How can a binder grip a surface that mixes oily side chains with charged ones? On the cation transport regulator ChaB, tryptophans and small hydrophobic residues share a site with histidines, lysines and many carboxylates. Covering nonpolar surface is usually favorable, but stripping water from a polar group is costly unless the binder offers a replacement partner.

The ChaB sequence is: MPYKSRSALPEAVKSHLPKHAQDIYLAAFNHAWEEYKNPEDRRGDESREEVAHKVAWAAVKQKYQKSGDDWVEK

The starting binder, a nanobody, is: DVQLVESGGGLVQPGGSLRLSCAASGRTSSSTIYGWFRQAPGKAREFVVAIDGDGSTSDAVSLEGRFTISRDNAKNTVYLQINSLRPEDTAVYYCASRFSGPLSSRYTEKDFDYWGQGTLVTVSS

All structures here are computed, so every effect on binding is a prediction, not a measurement. Residues are numbered sequentially along each chain, without an antibody numbering scheme. Each step mutates the running best, initially the starting binder, in its binding loops CDR1, CDR2 or CDR3.

The first step makes F99W and S104V in CDR3. F99 lies against target E49, E50 and H53, while S104 touches and hydrogen-bonds to target H16. Does the pair improve predicted binding? No, it makes it worse, and the starting binder stays. The variant has no reliable placement on ChaB. Tryptophan adds bulk and valine removes a hydroxyl, but neither can be blamed individually.

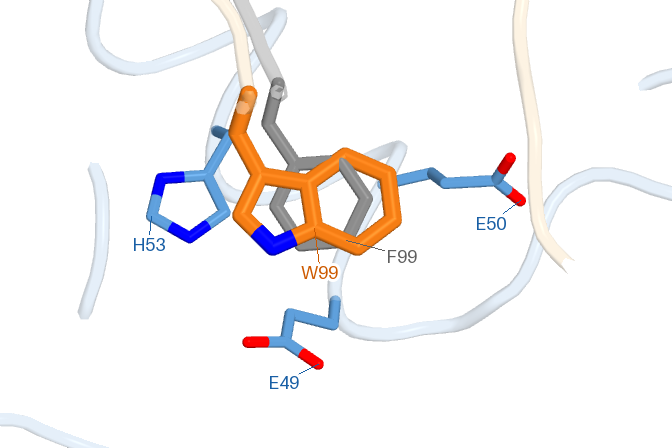
F99W is shown with the old side chain gray, the new one orange, and target E49, E50 and H53 blue. These views use one predicted model apiece and draw its polar contacts as dashes; only those that persist from model to model count as bonds in the text.

Next come S100R and G101N in CDR3. S100 grazes target Y25, H53, K54 and W57, and the G101 backbone hydrogen-bonds to that same W57. Is this variant worth pursuing? No, it is predicted to bind far worse and is dropped. Its contacts are uncertain, though a loop running so close to a target helix may lack room for larger side chains.

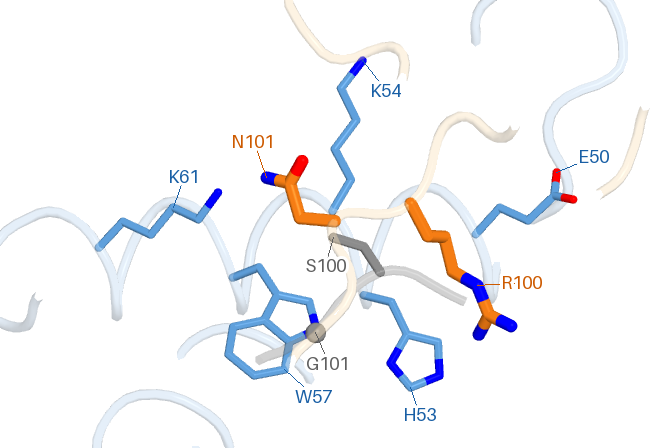
S100R and G101N are shown with target E50, H53, K54, W57 and K61.

R98P and S105T alter CDR3 where R98 brushes target A12 and S105 hydrogen-bonds to target D69. Does the binder become less sticky? Yes, it is modelled as less sticky, so neither mutation is kept. No dependable pose emerges. Proline restricts the backbone and threonine adds a branch beside it, so either might disturb the loop.

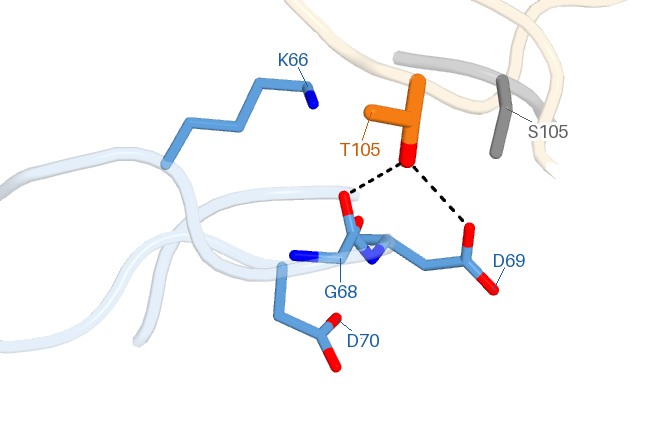
S105T is shown with target K66, G68, D69 and D70.

S105T now comes with R106W. In CDR3, S105 hydrogen-bonds to target D69 and R106 rests against it. Is binding worse or better with this pair? Far worse, by prediction, and it is discarded. The new arrangement is unresolved, but trading a flexible cation for a bulky neutral ring plausibly suits the acidic target D69 and D70 poorly. Threonine may share the blame.

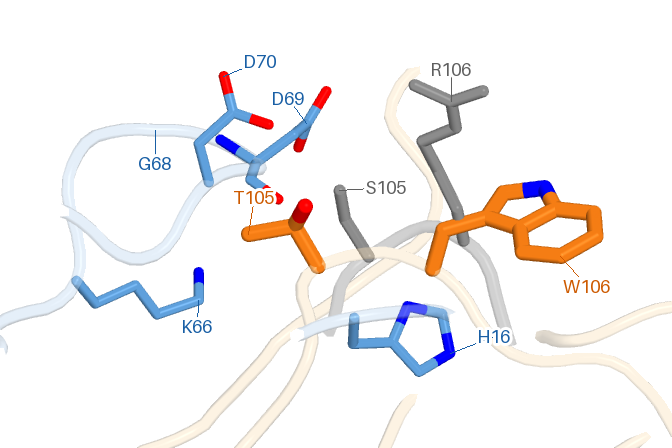
R106W and S105T are laid onto the earlier pose, near target H16, K66, D69 and D70.

In CDR1, R27K and S29E replace an arginine lying against target S47 and a serine skimming target E46. Would they help or hurt the interaction? They are predicted to hurt, and the running best stands. With no trustworthy pose, one can only suggest that the new glutamate is repelled by target D45 and E46, or that lysine packs less well than arginine.

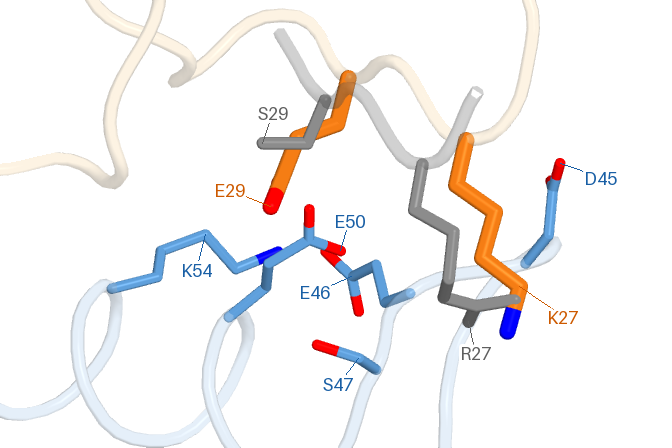
R27K and S29E are shown with target D45, E46, S47, E50 and K54.

T28S changes a CDR1 residue with no lasting target contact, and R98E reverses a CDR3 charge in light contact with target A12. Does this improve predicted binding? No, it makes it far worse, and both are set aside. The model cannot place the variant securely. Another carboxylate may be unwelcome at this acid-rich site, although T28S could also contribute.

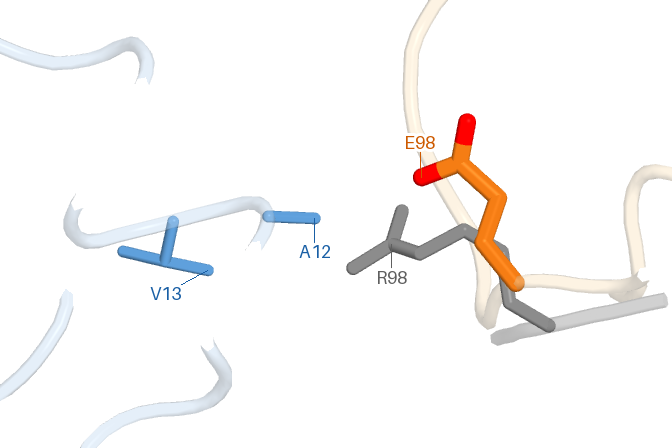
R98E is shown with target A12 and V13.

D54E lengthens the CDR2 side chain that forms a salt bridge with target K61, while K110H replaces a CDR3 lysine resting on target E11. Is this variant worth pursuing? No, its computed binding is worse, so it is left behind. Its geometry is uncertain. The longer acid might misalign the bridge, and a mostly neutral histidine would offer target E11 less attraction.

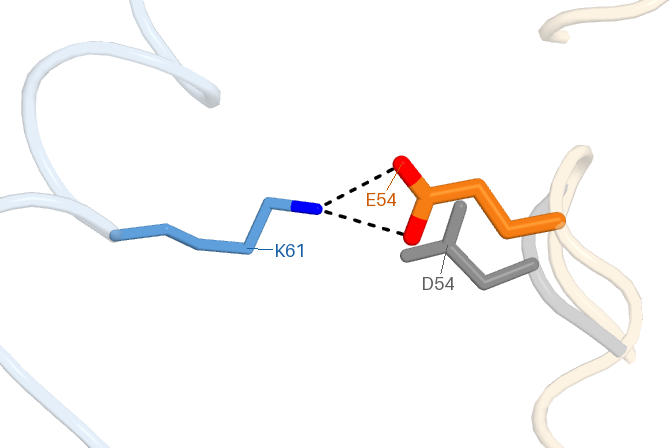
D54E is shown with target K61.

Consider P102L and S104Y in CDR3. P102 nestles among target V13, H16, L17, W57 and W71, and S104 hydrogen-bonds to that H16. Does the binder become less sticky? Yes, far less in the prediction, and the starting binder remains. No convincing complex results. Leucine may fit the hydrophobic pocket less well than a compact, rigid proline, and tyrosine may crowd its rim.

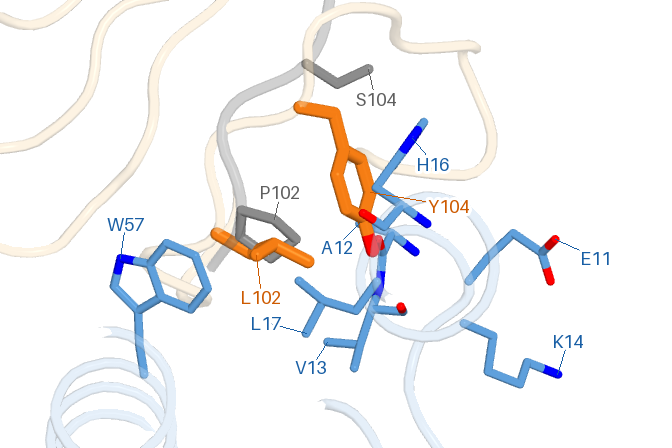
P102L and S104Y are laid onto the earlier pose, near target V13, H16, L17 and W57.

R98M and Y107H change CDR3 where R98 brushes target A12 and Y107 leans on target H16. Is binding worse or better? It is predicted to be far better, and this variant becomes the running best.

M98 now packs against target A12, while H107 only grazes target H16. Binder S100 gains hydrogen bonds to target Y25 and the target H53 backbone, and the backbone of binder S105 bonds to target D69. Hydrogen bonds from the binder L103 backbone to target W71, and from binder D111 to the target A12 backbone, disappear. Uncharged methionine probably suits the small nonpolar alanine and may let the loop reseat, but its effect cannot be separated from that of Y107H.

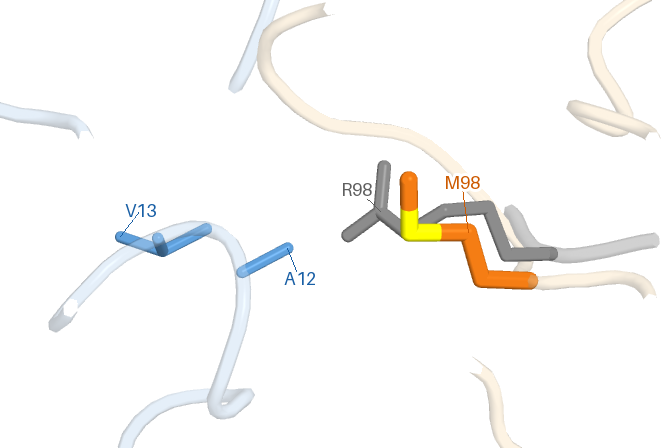
R98M is shown with target A12 and V13.

S31A removes a CDR1 hydroxyl at the edge of target K54. P102S replaces the CDR3 proline, now surrounded by target A12, V13, H16, L17, W57 and W71. Would they help or hurt? They hurt predicted binding greatly and are not retained. The new contacts cannot be trusted, but a small polar serine would likely underfill the pocket and loosen the loop. S31A is not tested alone.

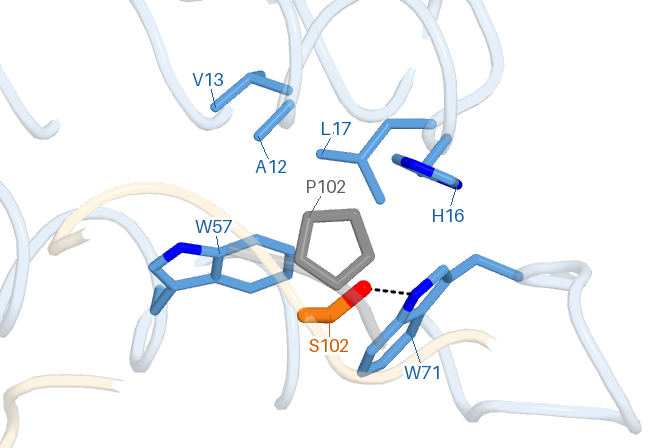
P102S is shown with target A12, V13, H16, L17, W57 and W71.

S58A in CDR2 and S104V in CDR3 replace serines that, respectively, skim target K66 and rest on target H16. Does the pair improve predicted binding? Yes, and both mutations join the running best.

A58 still only skims target K66, whereas V104 touches target D69 as well as H16. Nearby, binder R106 gains a hydrogen bond to the target D69 backbone and a salt bridge with target D70. Valine's extra nonpolar surface may steady this stretch. S104V also appears in the unsuccessful first step, so its partner mutation or the surrounding loop seems to matter.

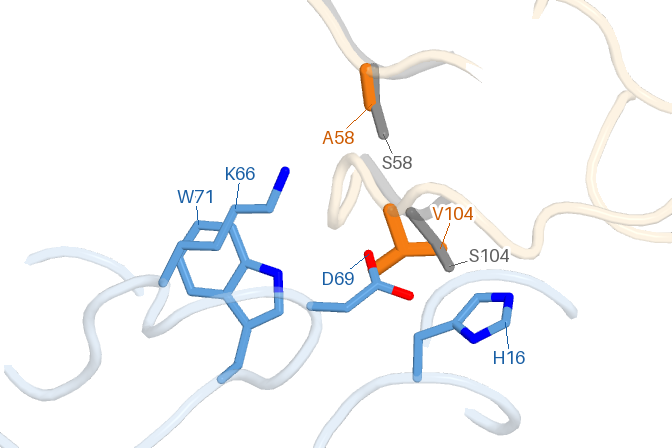
S104V and S58A are shown with target H16, K66, D69 and W71.

F99W returns alongside S105A in CDR3. F99 covers target E49, E50 and H53, and S105 hydrogen-bonds to target D69 through both side chain and backbone. Is this variant worth pursuing? Not for binding, which is predicted to be about the same, so the running best stays.

W99 keeps target E50 and H53 but loses E49. A105 retains only the backbone bond, and binder S100 loses its bond to target Y25. The larger aromatic ring and the missing hydroxyl both appear tolerable here, though opposing effects could cancel.

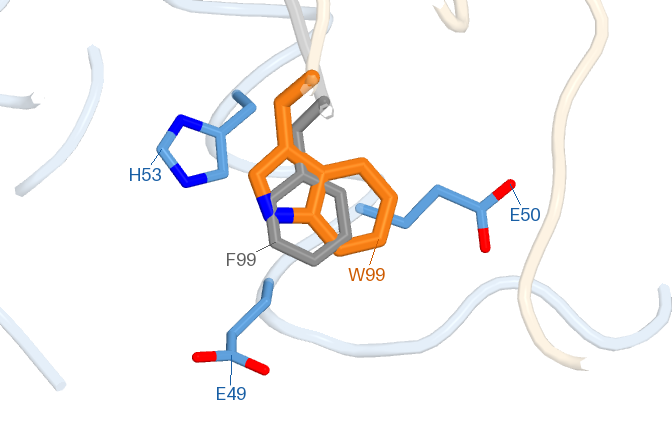
F99W is shown with target E49, E50 and H53.

S105A is next paired with D113L, also in CDR3. S105 has its side-chain and backbone bonds to target D69, while D113 makes no consistent target contact. Does the binder become less sticky? No, it is modelled as stickier and becomes the running best.

A105 keeps the backbone bond, and L113 still has no steady partner. The backbone of binder R106 gains a hydrogen bond to target D69, while binder S100 gains one to the target K54 backbone and loses its bond to target Y25. Removing a negative charge might help near an acidic site, or the loop may shift, but the contacts do not settle the cause.

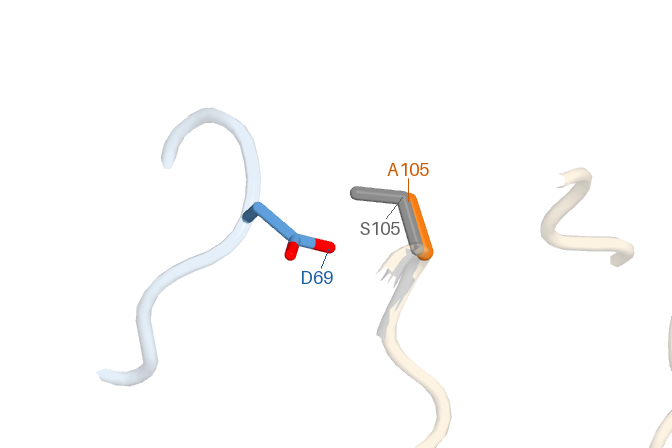
S105A is shown with target D69.

F99I and R106I put isoleucines into CDR3. F99 lies across target E49, E50 and H53, while R106 hydrogen-bonds to target D69 and forms salt bridges with it and target D70. Is binding worse or better? Far worse, as computed, and the pair is rejected. No reliable pose is available, but isoleucine can supply neither arginine's charge nor phenylalanine's flat face, and either loss could matter.

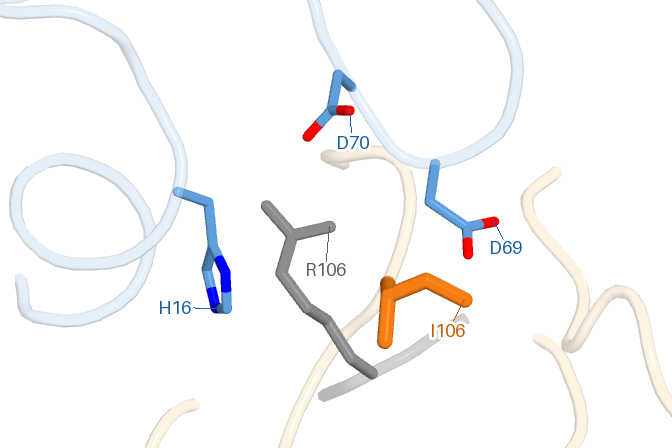
R106I is shown with target H16, D69 and D70.

F99Y adds a hydroxyl to the CDR3 ring against target E49, E50 and H53. S100R replaces its neighbor, which touches target W57 and hydrogen-bonds to the backbone of target H53 and K54. Would they help or hurt? They are expected to hurt binding badly, and neither is kept. The variant's placement is unclear. Both steps containing S100R fare very poorly, suggesting that arginine cannot fit there, although neither isolates it.

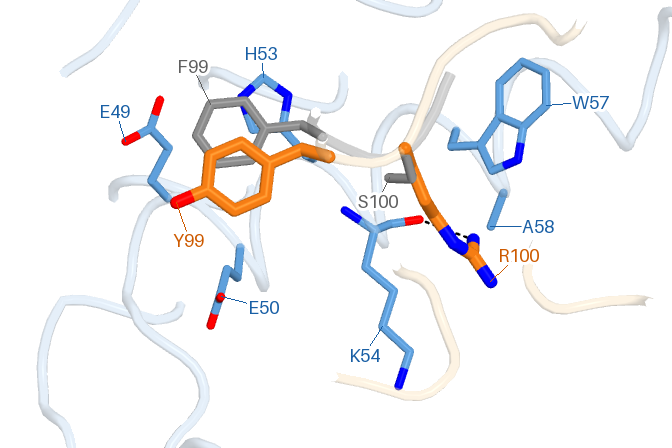
S100R and F99Y are shown with target E49, E50, H53, K54, W57 and A58.

F99M and P102N remove CDR3 rings: F99 meets target E49, E50 and H53, and P102 fills the pocket lined by target V13, L17, W57 and W71. Does this improve predicted binding? No, it makes it far worse, leaving the running best unchanged. The contacts are undetermined, but burying asparagine's polar amide among hydrophobic residues is probably costly, and methionine may replace the aromatic face poorly.

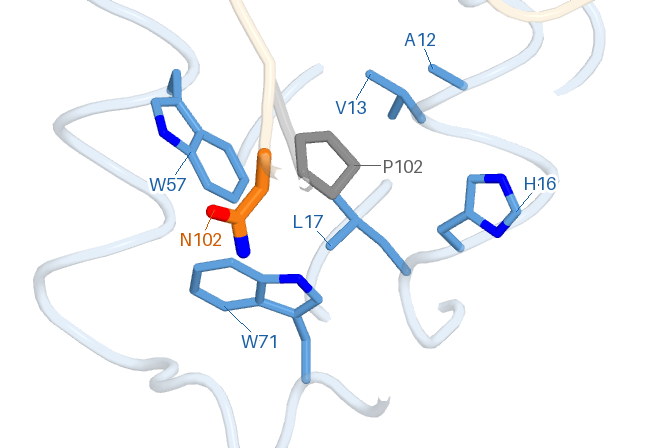
P102N is laid onto the earlier pose, among target A12, V13, H16, L17, W57 and W71.

P102Y replaces the same pocket-filling proline, while D111S removes a CDR3 carboxylate that touches target A12 and hydrogen-bonds to target H16. Is this variant worth pursuing? No, it is predicted to bind far worse and is dropped. It settles into no credible pose. Tyrosine may be too large for the pocket, and serine too short to reach the histidine.

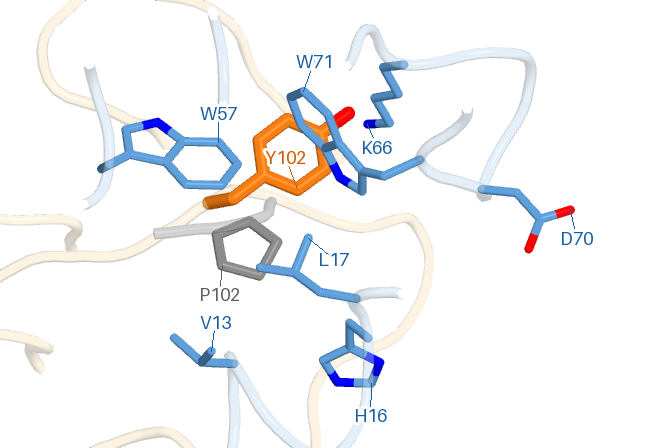
P102Y is laid onto the earlier pose, near target V13, H16, L17, W57 and W71.

The best design overall carries S58A, R98M, S104V, S105A, Y107H and D113L. It is predicted to bind far better than the starting binder, and its interface is modelled with confidence.

Its sequence is: DVQLVESGGGLVQPGGSLRLSCAASGRTSSSTIYGWFRQAPGKAREFVVAIDGDGSTADAVSLEGRFTISRDNAKNTVYLQINSLRPEDTAVYYCASMFSGPLVARHTEKDFLYWGQGTLVTVSS

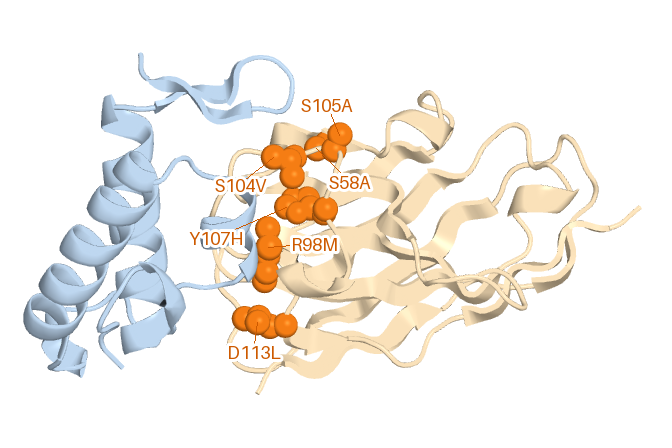
The final complex shows ChaB in pale blue and the binder in pale orange, with mutated side chains as orange spheres.

What does ChaB want from a binder? The predictions favor an interface carried mainly by CDR3. At its center, a compact P102 fills the pocket formed by target A12, V13, H16, L17, W57 and W71. An aromatic ring at binder position 99 covers target E50 and H53, and a small S100, followed by glycine, hydrogen-bonds to the backbone of that helix. Modest nonpolar side chains, M98 and V104, appear to suit target A12 and H16.

Around this core, the predictions favor matched polar partners: binder R106 with target D69 and D70, binder D54 with target K61, and binder D111 with target H16. Binder T28, L103 and A105 use their backbones to reach target E50, K66 and D69, respectively, and position 105 can do without a hydroxyl.

They disfavor replacing the binder's P102, enlarging positions 100 and 101, removing the charge at 106, or adding acids at 29 and 98. Because every mutation arrives with a partner, each of these single-position preferences remains an inference.